Mutating a helical minibinder against a bacterial peroxiredoxin

The target was a bacterial thioredoxin-dependent peroxiredoxin.

Target sequence: MSAIGTPAPEFTLTTKDGGTRSLAEYRGAPLVIVFFPFAFSPVCTDELCHLQDHTDTFEQFGASVVCISADSHYCLDAFARQESYDFELLSDRWPQAEVSRAYGVFDEREGCSLRHTVTVDAEGVIRDVSRAEMTEPREWDRLHDVLADLTRS

Starting minibinder: SEAERERRRRELANVAKAQLEAWIFRYRAFRASDDEDDQAVAADLRETIARIWARHRDIIYEFNGSDRFIDEVLEVLAD

Every structure and binding outcome described here was computed, and none was measured.

The first mutant put arginine in place of Glu47, on the binder's second helix, and came out about level with the starting design in the prediction. The glutamate had formed a salt bridge with the target's Arg93, and the arginine set a like charge there instead. The binder's Arg51 also lost its hydrogen bond to the backbone of the target's Glu110. Neither change carried a clear cost, which suggested the salt bridge was dispensable. The starting design stayed in place.

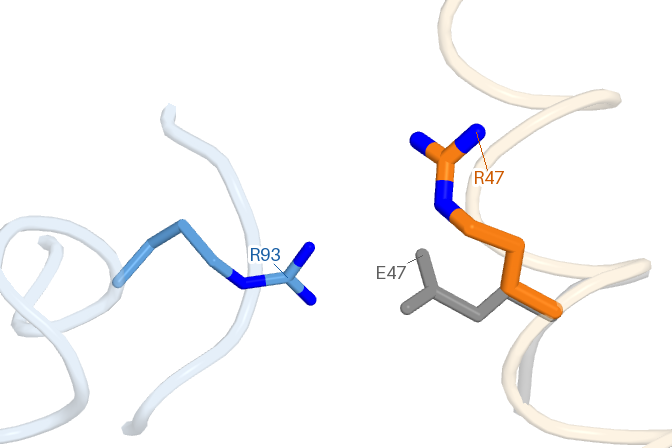
Arginine in place of Glu47 near the target's Arg93, with the old side chain in gray, the new one in orange and target residues in blue. Each close-up shows one of several predicted models, with close polar atoms joined by dashes; the text follows the consensus of the predictions, so the two can differ.

Leucine in place of Arg26, on the first helix, made little difference to the prediction. The arginine had rested against the target's Phe40 and Gln82 and hydrogen bonded to the latter. Leucine kept only the contact with Phe40. A nonpolar side chain suits an aromatic neighbor, which may have offset the missing bond, but the mutation was not kept.

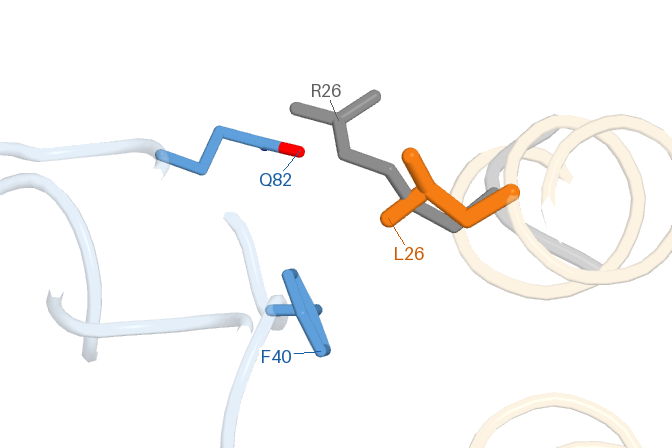
Leucine in place of Arg26, with the target's Phe40 and Gln82.

With glutamine in place of Glu47, the design came out behind in the prediction. Glutamine is about the size of glutamate but has no charge to pair with the target's Arg93, and the mutant could not be placed reliably on the target. The missing salt bridge was a poor explanation, since arginine had removed it without harm.

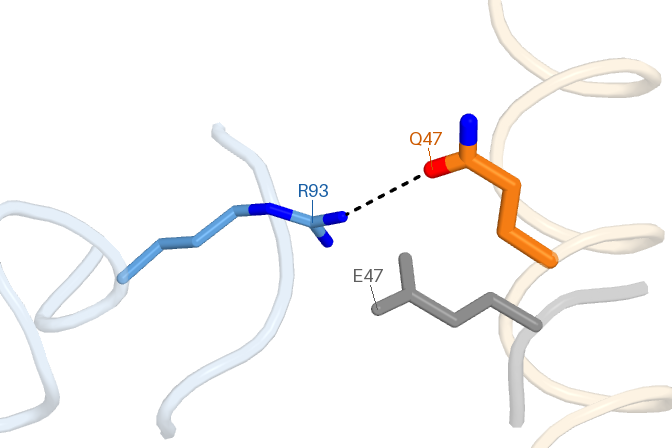
Glutamine in place of Glu47, with the target's Arg93.

Isoleucine in place of Leu45, on the second helix, fell far behind the starting design in the prediction. The leucine had only grazed the target's Phe40, yet the mutant had no well-defined binding position. Isoleucine branches closer to the backbone and is less comfortable in a helix, so it may have disturbed the binder's own packing. The light target contact did not account for so large a drop.

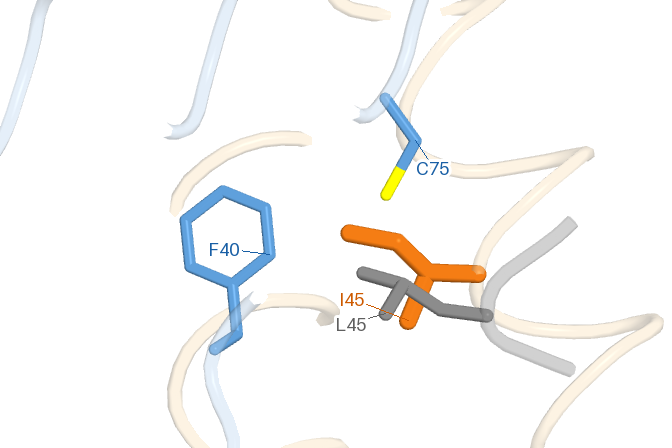
Isoleucine in place of Leu45, with the target's Phe40 and Cys75.

The prediction put methionine in place of Leu12, on the first helix, behind the starting design. Leucine had lain against the target's Met134, whereas the methionine made no lasting contact with the target. The binder's Asp44 also came away from the target's Cys75. A compact, branched side chain perhaps held this nonpolar contact better than a flexible one could.

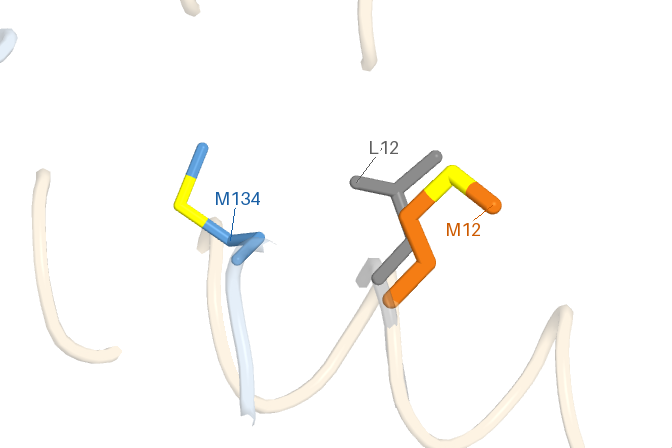
Methionine in place of Leu12, with the target's Met134.

Asparagine in place of Arg51, on the second helix, came out far behind in the prediction. The arginine had reached a target loop and hydrogen bonded to the backbone of Glu110, and with asparagine the binding position became uncertain. The shorter, neutral side chain may have lacked the reach or the charge. That particular bond was probably not the whole story, as the first mutant had lost it at no clear cost.

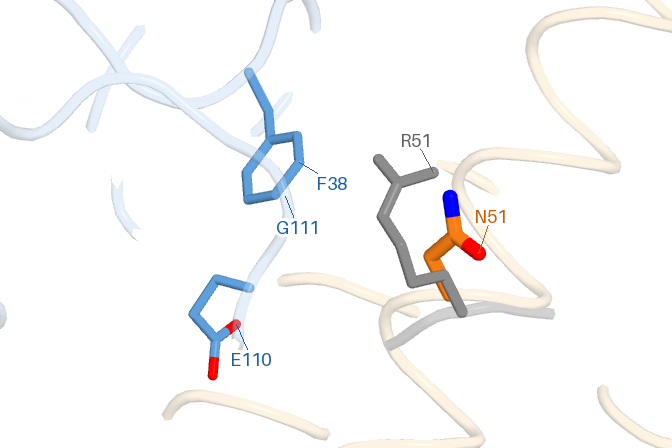
Asparagine in place of Arg51, laid onto the earlier design's pose, with the target's Phe38, Glu110 and Gly111.

Next came asparagine in place of Glu11, on the first helix, which finished behind in the prediction. Glutamate had just brushed the target's Thr135, and no dependable arrangement emerged for the mutant. So faint a contact explained little. Asparagine favors helices less than glutamate does, so the cost may have arisen within the binder.

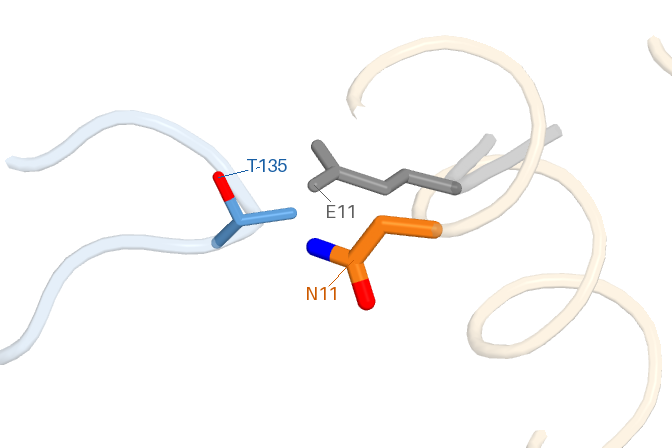
Asparagine in place of Glu11, with the target's Thr135.

Aspartate in place of His56, on the second helix, trailed the starting design in the prediction. Histidine had hydrogen bonded to the target's Glu110, and the mutant's placement was unclear. Aspartate normally cannot donate a hydrogen bond, and its negative charge beside a glutamate could have turned an attraction into a repulsion.

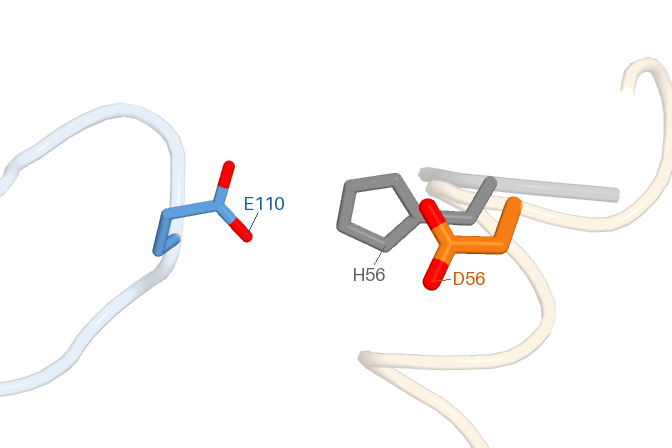
Aspartate in place of His56, with the target's Glu110.

When tyrosine went in place of Arg51, the mutant came out behind in the prediction. Arginine's bond to the backbone of the target's Glu110 again gave way to an uncertain complex. Tyrosine is long and can donate a hydrogen bond, but it is rigid and uncharged. Taken with the asparagine result, this suggested that the site favored arginine's flexible reach, its positive charge or both.

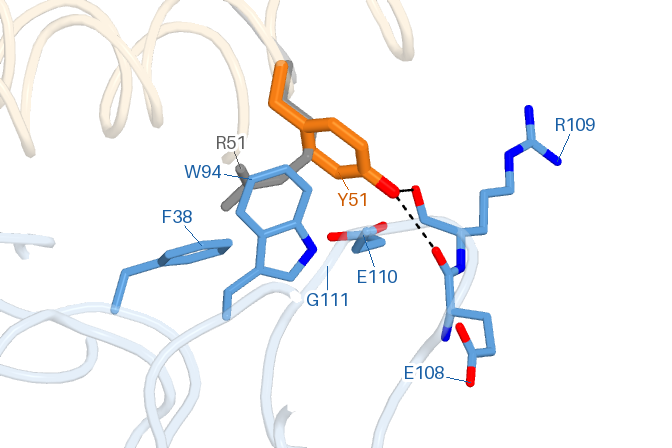
Tyrosine in place of Arg51, with the target's Phe38, Trp94, Glu108, Arg109, Glu110 and Gly111.

Phenylalanine in place of Ile52, on the second helix, landed behind in the prediction. Isoleucine had nestled against the target's Phe38, while the mutant found no convincing position. Aromatic rings often pair well, but this larger, flat side chain may have crowded a space that isoleucine already filled.

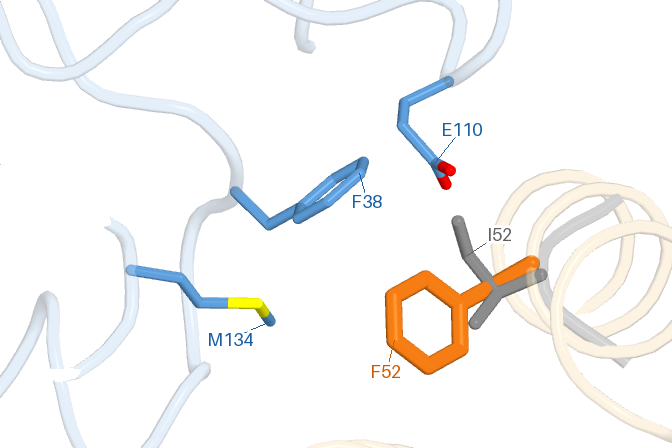
Phenylalanine in place of Ile52, with the target's Phe38, Glu110 and Met134.

Serine in place of the binder's Val41 left the design far behind in the prediction. From the second helix, the valine had sat against Tyr74, Cys75 and Ala78 on a helix of the target. With serine, the complex could not be modelled with confidence. A small polar side chain would cover this largely nonpolar patch poorly, and its hydroxyl might be buried without a partner.

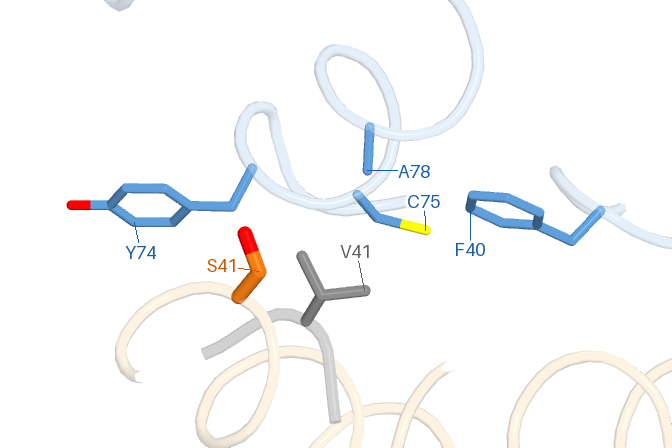
Serine in place of the binder's Val41, with the target's Phe40, Tyr74, Cys75 and Ala78.

The mutant with alanine in place of Gln19, on the first helix, came out well behind in the prediction, by a large margin. Glutamine had made only glancing contact with the target's Phe38, Ser41 and Pro42, but without it the binder had no settled position. The contacts alone did not explain this. One possibility was that a polar amide mattered here more than its light touch implied.

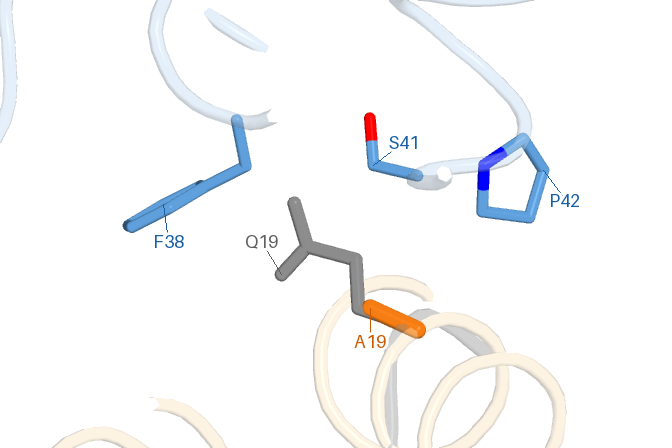
Alanine in place of Gln19, laid onto the earlier design's pose, with the target's Phe38, Ser41 and Pro42.

Aspartate in place of Arg26 roughly tied with the starting design in the prediction. The binder, however, sat differently on the target. Where arginine had met the target's Phe40 and Gln82, aspartate lay against its Ser41, Pro42, Val43 and Met134, hydrogen bonding to Ser41 and the backbone of Val43. Because the whole arrangement had changed, the tie said little about how aspartate suited the original site. It was not kept.

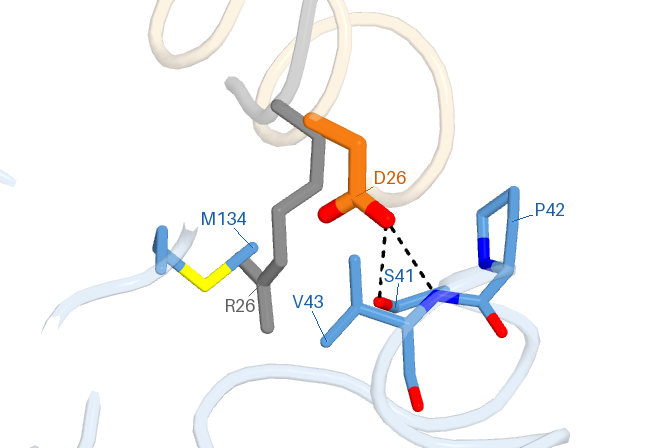
Aspartate in place of Arg26, with the old binder laid onto the new pose beside the target's Ser41, Pro42, Val43 and Met134.

Glutamate in place of Arg51 dropped far behind in the prediction, and its position on the target was unresolved. Unlike arginine, glutamate could not donate a hydrogen bond to the backbone of the target's Glu110, and it would bring negative charge toward that acidic residue. Since the neutral replacements had also trailed, losing arginine probably mattered in itself, apart from any repulsion.

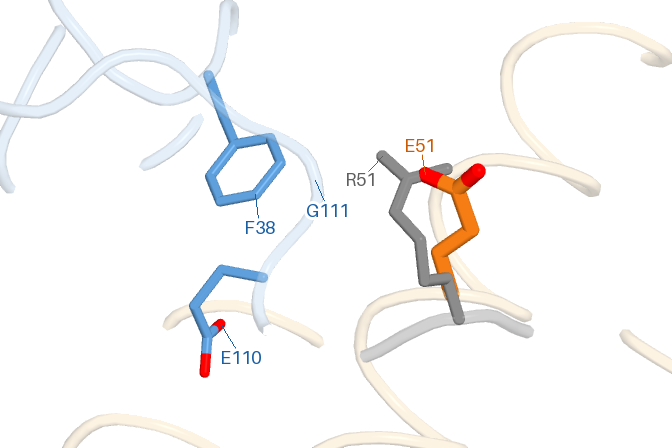
Glutamate in place of Arg51, laid onto the earlier design's pose, with the target's Phe38, Glu110 and Gly111.

Asparagine in place of Arg26 came out far ahead in the prediction and became the best design so far. Like arginine, it touched the target's Phe40 and hydrogen bonded to Gln82, though it no longer otherwise leaned on Gln82. A short, neutral amide may have made that bond with less flexibility to give up. This reading fitted the other mutants, as leucine could not form the bond and charged aspartate had gone with a different pose. Still, the contacts changed little for so large a gain.

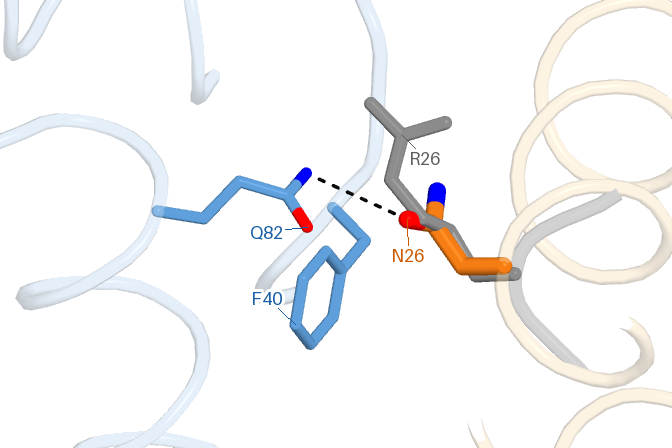
Asparagine in place of Arg26, with the target's Phe40 and Gln82.

On that background, asparagine in place of Gln19 moved ahead in the prediction. Old and new side chains both skimmed the target's Phe38, Ser41 and Pro42, so the contacts offered no clear cause. Asparagine preserved the amide that alanine had lacked, and its shorter length may have fitted the space more easily. The best design so far now carried Asn19 and Asn26.

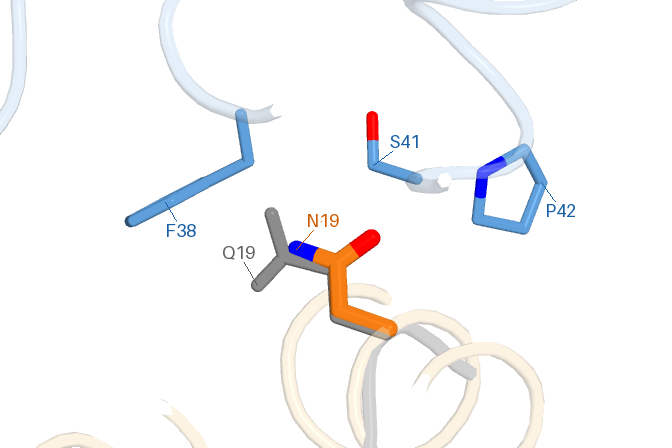
Asparagine in place of Gln19, with the target's Phe38, Ser41 and Pro42.

Leucine in place of the new Asn19 came out far behind the best design so far in the prediction. It pressed more firmly on the target's Phe38 and Ser41 than asparagine had, while the binder's His56 lost its packing against the target's Glu110. Closer contact here may have nudged the binder out of line elsewhere. With alanine and leucine both behind, the position appeared to prefer a polar amide, and Asn19 stayed.

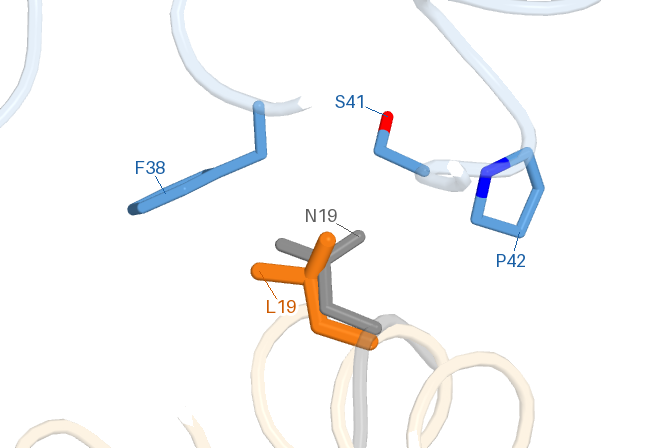
Leucine in place of Asn19, with the target's Phe38, Ser41 and Pro42.

Isoleucine in place of Val15, on the first helix, ran about even with the best design so far in the prediction. Both side chains rested on the target's Met134. The extra carbon seemed to be tolerated without adding anything useful, so valine remained.

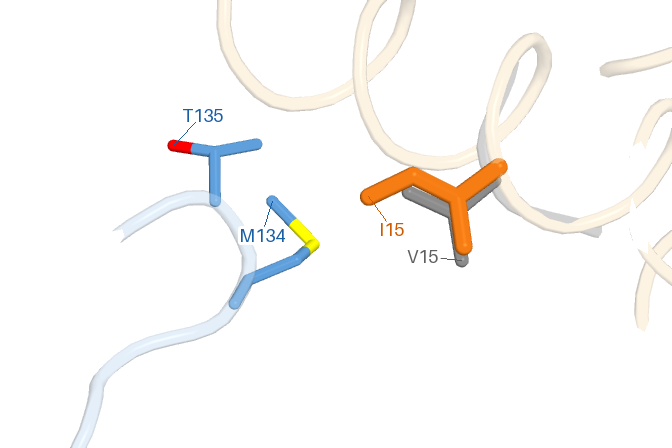
Isoleucine in place of Val15, with the target's Met134 and Thr135.

Glutamine in place of the binder's Ala40, on the second helix, came out ahead in the prediction and was kept. Both residues touched the target's Tyr74, but the longer glutamine could plausibly cover more of the ring. Elsewhere, the binder's Leu45 took up contact with the target's Cys75 as Asp44 gave it up, and the binder's Arg51 came to lie against the target's Trp94. The gain may therefore have involved a small resettling of the helix.

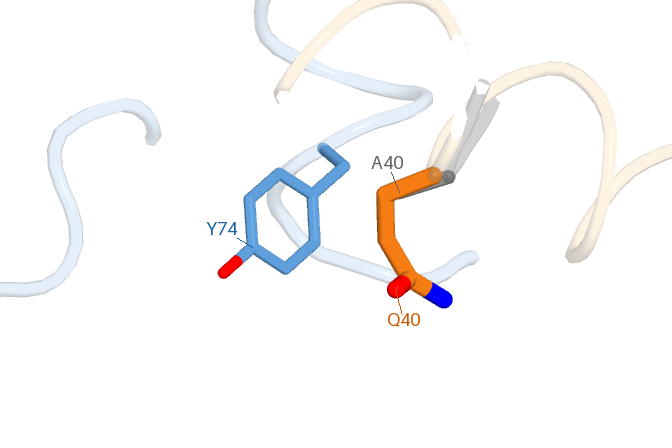
Glutamine in place of the binder's Ala40, with the target's Tyr74.

That mutant was the best design overall. With asparagine in place of both Gln19 and Arg26, and glutamine in place of Ala40, it finished far ahead of the starting design in the prediction and had a confidently modelled interface.

Final minibinder: SEAERERRRRELANVAKANLEAWIFNYRAFRASDDEDDQQVAADLRETIARIWARHRDIIYEFNGSDRFIDEVLEVLAD

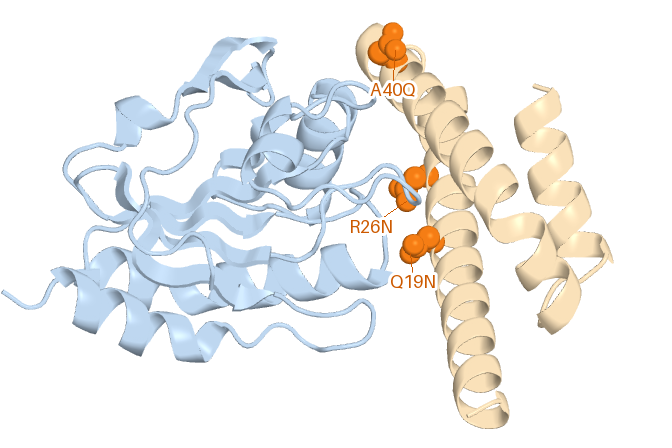
The final complex, with the target in pale blue, the binder in pale orange and the side chains that differ from the start as orange spheres.

The predictions favored a binder that covered this target's exposed nonpolar residues with closely fitted side chains. The binder's Trp23 lay against the target's Phe38 and Phe40 and hydrogen bonded to the backbone of Ala39, while its Phe30 met Phe40 and Ala78, though neither binder residue was mutated. Among the tested positions, the preferences were for valine at 41 against the target's Tyr74, Cys75 and Ala78, leucine at 45 against Phe40 and Cys75, and isoleucine at 52 against Phe38. The target's Met134 was suited by leucine at binder position 12 and either valine or isoleucine at 15.

Around that core, the predictions favored neutral amides: asparagine at binder position 26 to bond with the target's Gln82, asparagine at 19 near Ser41 and Pro42, and glutamine at 40 beside Tyr74. The target's loop around Glu110 was best met by histidine at binder position 56 and arginine at 51, which in the final design bonded to the backbone of Gly111 and lay against Trp94.

The predictions counted against acidic side chains facing that loop, serine on the nonpolar patch by Tyr74, an aromatic ring at binder position 52 and nonpolar residues at 19. They also discouraged treating lightly touching residues as free to change, since mutations at binder positions 19 and 45 produced some of the largest predicted losses.